# Fitting a minibinder to a TP901-1 family phage major tail protein

This site on the TP901-1 family phage major tail protein posed a mixed chemical problem. Its strands offered hydrophobic side chains to cover, while the adjoining loops presented aromatic rings, charges and backbone groups that need polar partners once water is displaced.

Target sequence: MPNPDEQTVETARKPVSIYEIQHWIKFPGDTAYTQVTEDTKADSSRDTNTYEPTYLDRKVQPKYVLGRTDTVEFEIDAMAPGGIQQKLAKYEDETDVSVEYVRTIGYDFEKGAAVAQTALVAKHAQATLNMNPFSGDDIAPIVMSPTLTVTTDYDLGTFDATKGTFTPATATA

Starting binder, 63 residues: SMKLIFEIDVTVPYDEDTTDQELEIVRLRLQFTLYDIVQDIRERFKGYEVEIYTAIQFIKLHN

All structures and outcomes here were computed, and none was checked by experiment.

In the starting model, the binder's first helix laid Leu28, Phe32 and Tyr35 across a surface that included target Ile105, Phe109, Val121 and Leu156. Its second strand paired with the backbone of target Val16, and its first strand offered Glu7 and Asp9 to target Arg13. Below, residues belong to the binder unless marked as the target's.

## Trial 1: E7Q, Y35M, R42S and T54W

In the prediction, E7Q, Y35M, R42S and T54W together seemed to hurt binding. Gln7 lost the salt bridge to target Arg13, Met35 no longer reached target Tyr19, and Ser42 lost the hydrogen bond to the backbone of target Val16. Bulky Trp54 found target Lys14 and Tyr107, but the binder shifted and its strand pairing broke. The starting design was kept.

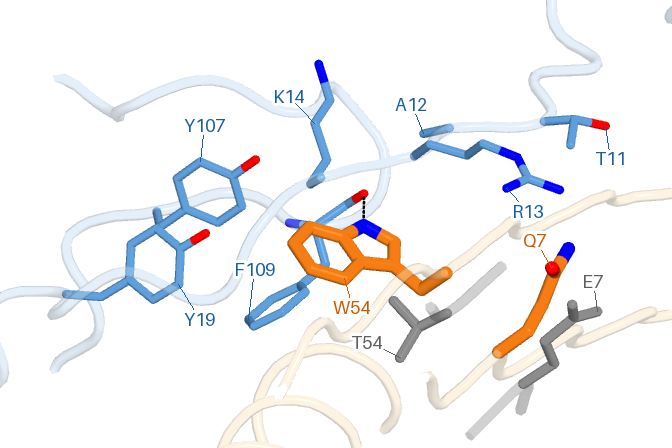
T54W and E7Q near target Arg13, Lys14, Tyr107 and Phe109, with old side chains gray, new ones orange and target residues blue. In every panel, a dashed line is a polar contact in that particular model; the description keeps to bonds found in a majority of the models.

## Trial 2: E16K and T54I

The variant with E16K and T54I was predicted to have lower affinity. Ile54 still lay against target Val16 and Phe109 but, lacking a hydroxyl, lost the hydrogen bond to the latter's backbone. Loop position 16 made no lasting contact in either form. Either the lost bond or the charge reversal could have been responsible, and the pair was set aside.

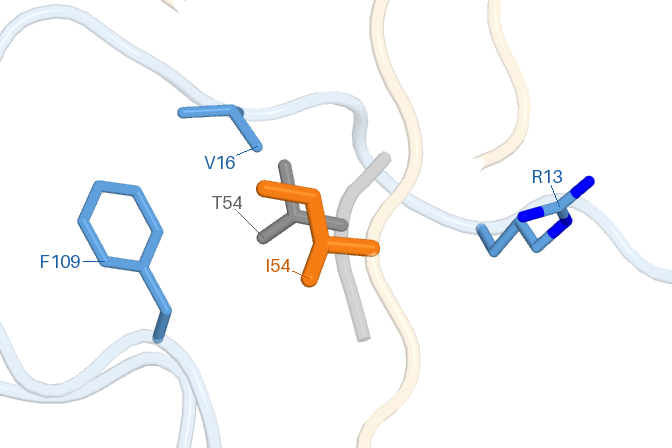
T54I beside target Arg13, Val16 and Phe109.

## Trial 3: T19Q, I25M, Y35R and I56N

The binder with T19Q, I25M, Y35R and I56N was expected to bind far less avidly than the best design so far. It could not be placed reliably on the target and was dropped. Tyr35 had nestled among target Tyr19, Ile21, Ile105 and Phe109, where a charged arginine would plausibly be costly to bury. Ile25 and Ile56 had also touched the target, so the cause was not isolated.

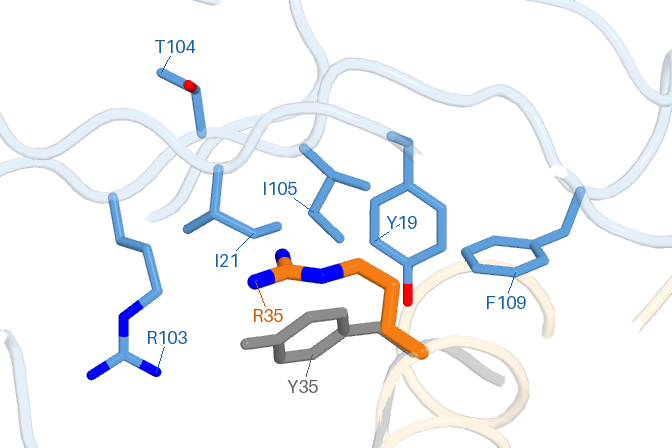
Y35R, overlaid on the earlier pose, among target Tyr19, Ile21, Ile105 and Phe109.

## Trial 4: Q21E, E24L and Q39E

Q21E, E24L and Q39E yielded a binder modelled to grip the target more firmly. Glu24 had lacked a steady partner, whereas Leu24 rested against target Ala169. Glu21 retained the contact with target Thr170, and Glu39 the hydrogen bond to target Tyr19, while Gln31 gained packing against target Phe109. Added nonpolar contact was a plausible explanation, although no substitution was tested alone. All three were carried forward.

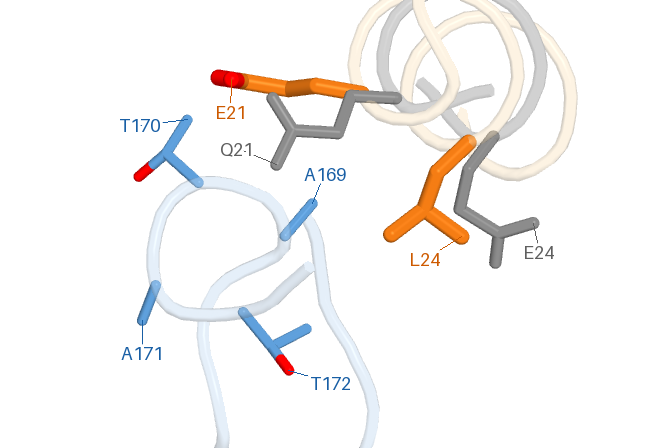
Q21E and E24L beside target Ala169, Thr170 and Ala171.

## Trial 5: L28P and F58L

L28P with F58L appeared to damage predicted binding severely, leaving no dependable model of the complex. Leu28 had covered target Leu156 and Gly157, and Phe58 had leaned on target Glu110. Proline lacks the amide hydrogen that a helix needs, so it may have distorted the main binding helix. Neither substitution was kept.

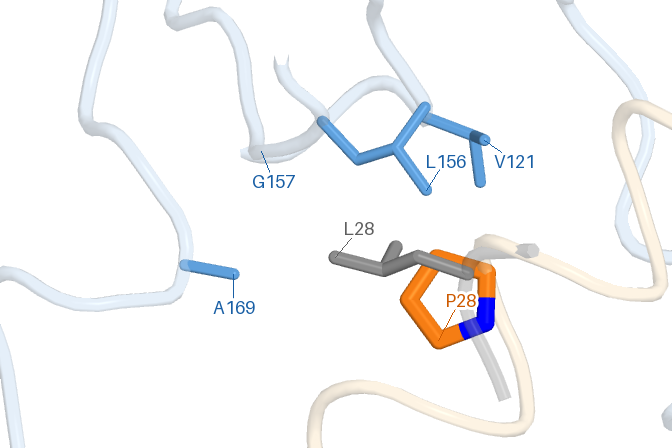
L28P, overlaid on the earlier pose, near target Val121, Leu156 and Gly157.

## Trial 6: T19S and Y35H

The combination of T19S and Y35H was computed to enhance affinity. His35 preserved the packing against target Tyr19, Ile21, Ile105 and Phe109, and replaced Glu39 as the hydrogen-bond partner of target Tyr19. A compact ring with polar nitrogens may suit this partly polar hollow. Position 19 stayed off the interface, though an indirect effect remained possible. Both substitutions were retained.

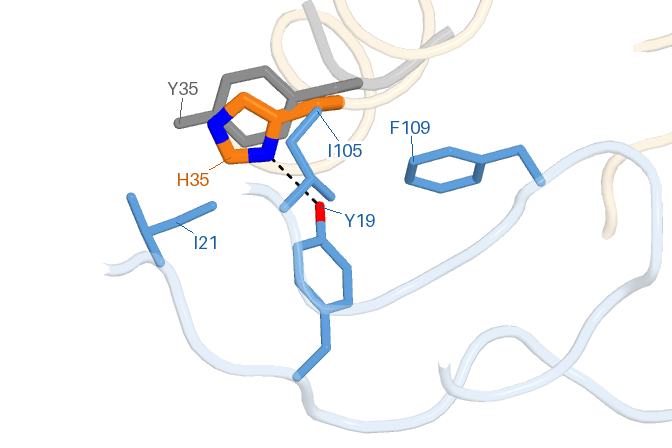
Y35H among target Tyr19, Ile21, Ile105 and Phe109.

## Trial 7: E21Y, R27K, F32G and T54Y

With E21Y, R27K, F32G and T54Y, the binder was expected to bind much less avidly, and its position became uncertain. Phe32 had spanned target Ile105, Val121, Ala122, Lys123 and Leu156. Glycine removes that ring and tends to loosen helices. Tyr54 may also have crowded target Phe109, and Lys27 may have altered the salt bridge to target Glu110. The variant was discarded.

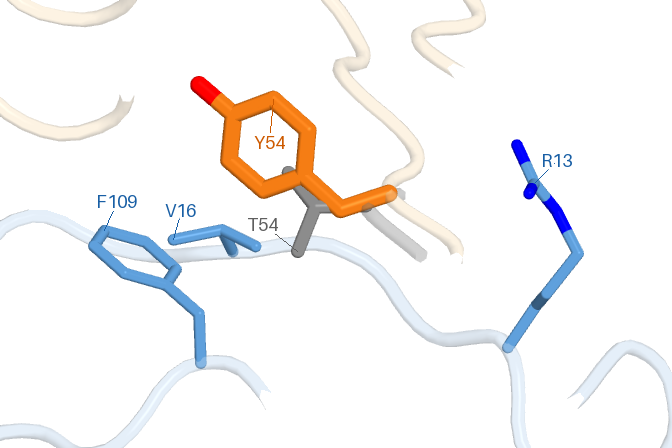
T54Y near target Arg13, Val16 and Phe109.

## Trial 8: E21S, L24A and L28E

E21S, L24A and L28E gave a far weaker predicted grip, with no trustworthy bound arrangement. Ala24 shortened the side chain that had reached target Ala169, and Glu28 introduced a carboxylate where leucine had covered target Leu156. Loss of hydrophobic cover along this end of the helix was a likely cause. The best design so far stood.

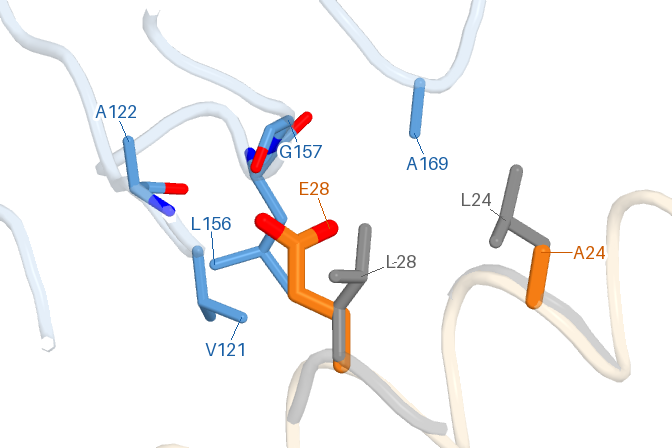
L28E and L24A, overlaid on the earlier pose, near target Leu156, Gly157 and Ala169.

## Trial 9: E7K, E21I and F32S

In the model, E7K, E21I and F32S seemed to hurt binding greatly, and no reliable complex emerged. Lys7 put a positive charge where glutamate had paired with target Arg13. Small, polar Ser32 presumably could not cover the hydrophobic surface around target Ile105 and Val121, echoing the glycine variant. None of the three was kept.

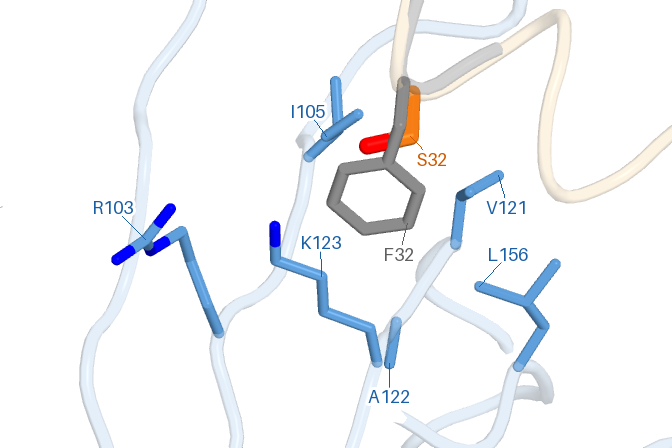
F32S, overlaid on the earlier pose, facing target Ile105, Val121, Lys123 and Leu156.

## Trial 10: D9A, E21L, L34A and F58Y

The set D9A, E21L, L34A and F58Y was predicted to lower affinity sharply and was dropped. With the binder's placement unresolved, only the old contacts offered clues. Asp9 had formed a salt bridge with target Arg13, Glu21 had touched target Thr170, and Leu34 had flanked target Phe109. Trimming side chains to alanine may have weakened separate parts of the interface at once.

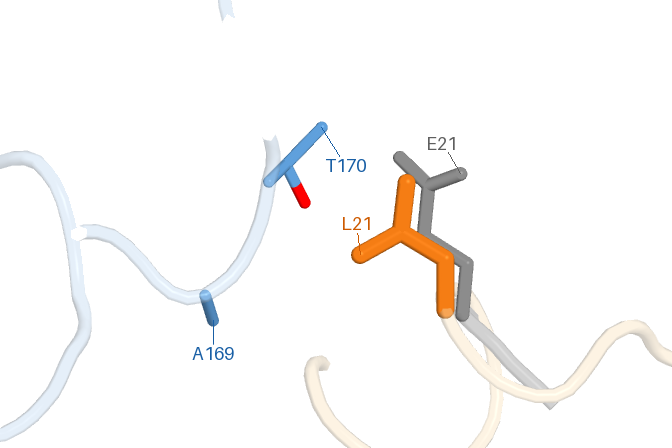
E21L, overlaid on the earlier pose, beside target Ala169 and Thr170.

## Trial 11: R29V, F32Y and H35M

The binder with R29V, F32Y and H35M was expected to bind less avidly than the best design so far. Val29 met target Leu156, Tyr32 added hydrogen bonds to the backbone of target Arg103 and Lys123, and Glu39 gained a salt bridge to that arginine. However, Met35 lost the hydrogen bond to target Tyr19, and Leu24 left target Ala169. The gains apparently did not offset the losses, and the variant was set aside.

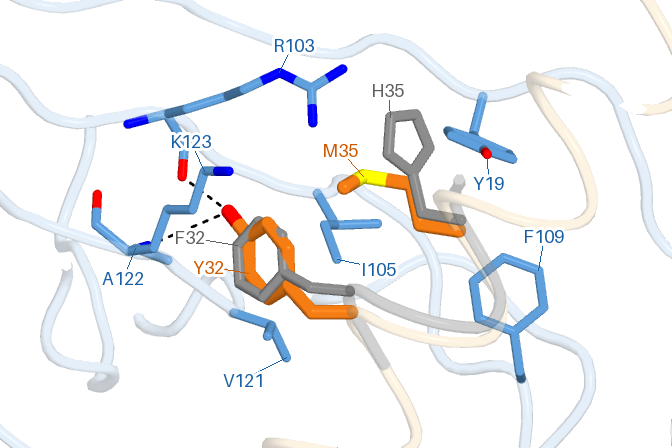
F32Y and H35M among target Tyr19, Arg103, Ile105 and Lys123.

## Trial 12: H35Y and F58R

H35Y and F58R yielded a binder modelled to grip less firmly. Arg58 formed a salt bridge with target Glu110, which Phe58 had only grazed. Tyr35 packed much as histidine had, but ceded the hydrogen bond with target Tyr19 to Glu39. This was consistent with a preference for histidine, though Arg58 could have carried its own cost. Neither was adopted.

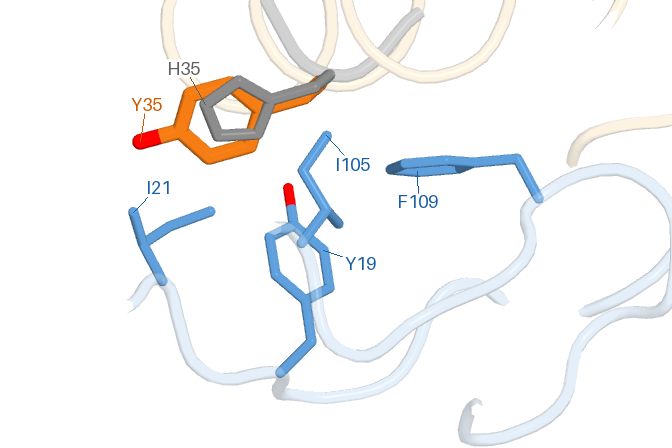
H35Y among target Tyr19, Ile21, Ile105 and Phe109.

## Trial 13: E21Q, I25L, V26A and T54I

E21Q, I25L, V26A and T54I together seemed to help predicted binding. Gln21, whose amide can donate hydrogen bonds as a carboxylate cannot, engaged the backbone of target Ala169 and Ala171. Leu25 settled against target Leu156, which Ile25 had only brushed, while Ala26 stayed off the interface.

Ile54 gave up the hydrogen bond to the backbone of target Phe109 but added packing against target Val16, and Asp9 lost its salt bridge. Because T54I had also appeared in an unfavorable pair in trial 2, its own contribution remained unclear. All four substitutions were carried forward.

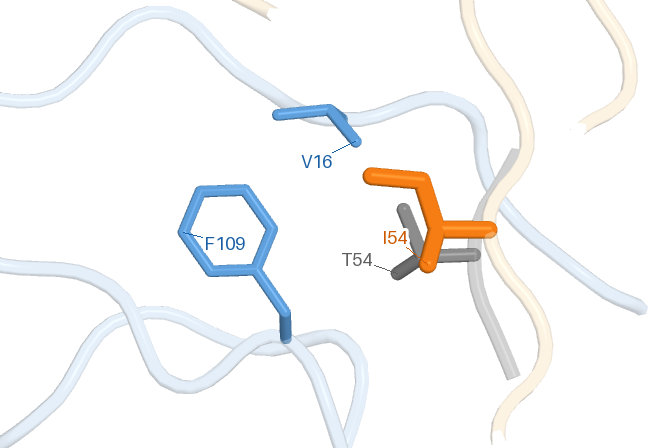
T54I beside target Val16 and Phe109.

## Trial 14: L28Y, F32Y, R42F and Y53E

The variant with L28Y, F32Y, R42F and Y53E was computed to have far lower affinity. Phe42 lost arginine's hydrogen bonds to the backbone of target Val16 and Ser17, and Glu53 lost the packing along target Arg13, Lys14 and Pro15. The new tyrosines made extra contacts, but the binder shifted, and Leu24 and Leu25 lost their packing. These losses probably outweighed the gains, and the variant was discarded.

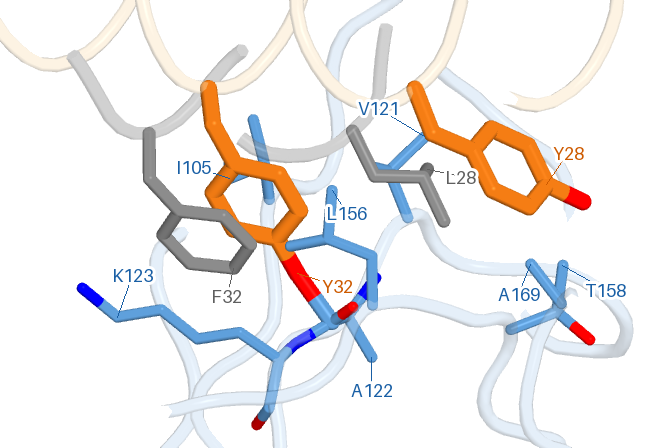
F32Y and L28Y near target Val121, Lys123, Leu156 and Ala169.

## Trial 15: Q21K and H35F

With Q21K and H35F, the binder was expected to bind far less avidly. Lys21 touched target Ala173 but lost the hydrogen bonds to the target backbone, and Leu25 slipped off target Leu156. Phe35 kept the ring packing but could not hydrogen-bond to target Tyr19, which turned to Glu39. The result suggested that polar contacts at one or both positions mattered, and neither substitution was kept.

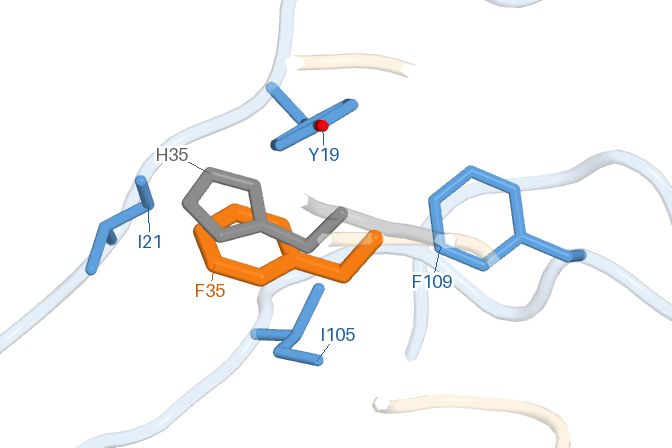
H35F among target Tyr19, Ile21, Ile105 and Phe109.

## Trial 16: L25I, H35Y, F45Y and A55G

L25I, H35Y, F45Y and A55G gave a weaker predicted grip than the best design so far. Ile25 only skimmed target Leu156, and Tyr35 reached target Arg103 but lacked the hydrogen bond to target Tyr19. Tyr45 made no lasting contact, while Gly55 grazed target Arg13 and may have made the strand more flexible. The set was not adopted.

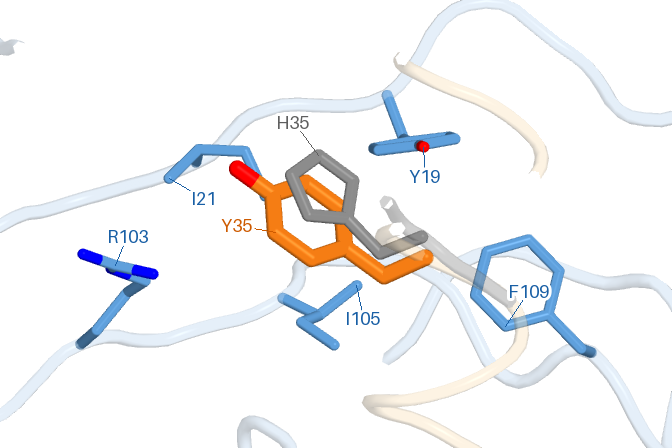
H35Y near target Tyr19, Arg103, Ile105 and Phe109.

## The resulting design

The best design overall came from trial 13 and was predicted to bind far better than the start, with a confidently modelled interface. It carried T19S, E24L, I25L, V26A, Y35H, Q39E and T54I, with position 21 back at glutamine.

Final sequence: SMKLIFEIDVTVPYDEDTSDQELLLARLRLQFTLHDIVEDIRERFKGYEVEIYIAIQFIKLHN

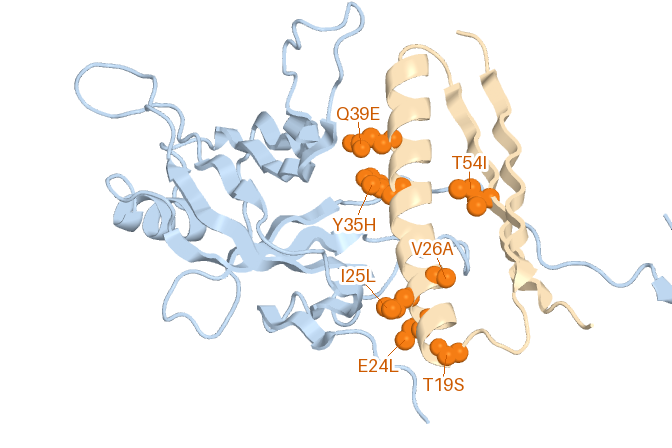
The final complex, with the target pale blue, the binder pale orange and side chains that differ from the start as orange spheres.

## What this target wants from a binder

The predictions favored a helix with a hydrophobic face: Phe32 over target Ile105 and Val121, Leu25 and Leu28 on target Leu156, Leu24 on target Ala169, and Leu34 and Val38 against target Phe109. They also favored well-placed polar groups around it, with His35 bonded to target Tyr19, Gln31 to target Asp108, Arg27 to target Glu110, and Gln21 and Arg42 to the backbone of target loops. On the strand, Ile52 paired with target Val16, Tyr53 covered the neighboring loop, and Ile54 and Ile56 met target Phe109.

Since substitutions always came in groups, individual preferences remained inferences. The predictions disfavored variants with proline or a charge at 28, a small residue or tyrosine at 32, a replacement for histidine at 35, loss of arginine at 42, or a large aromatic at 54. They favored preserving the hydrophobic face and its flanking hydrogen bonds over adding new contacts at their expense.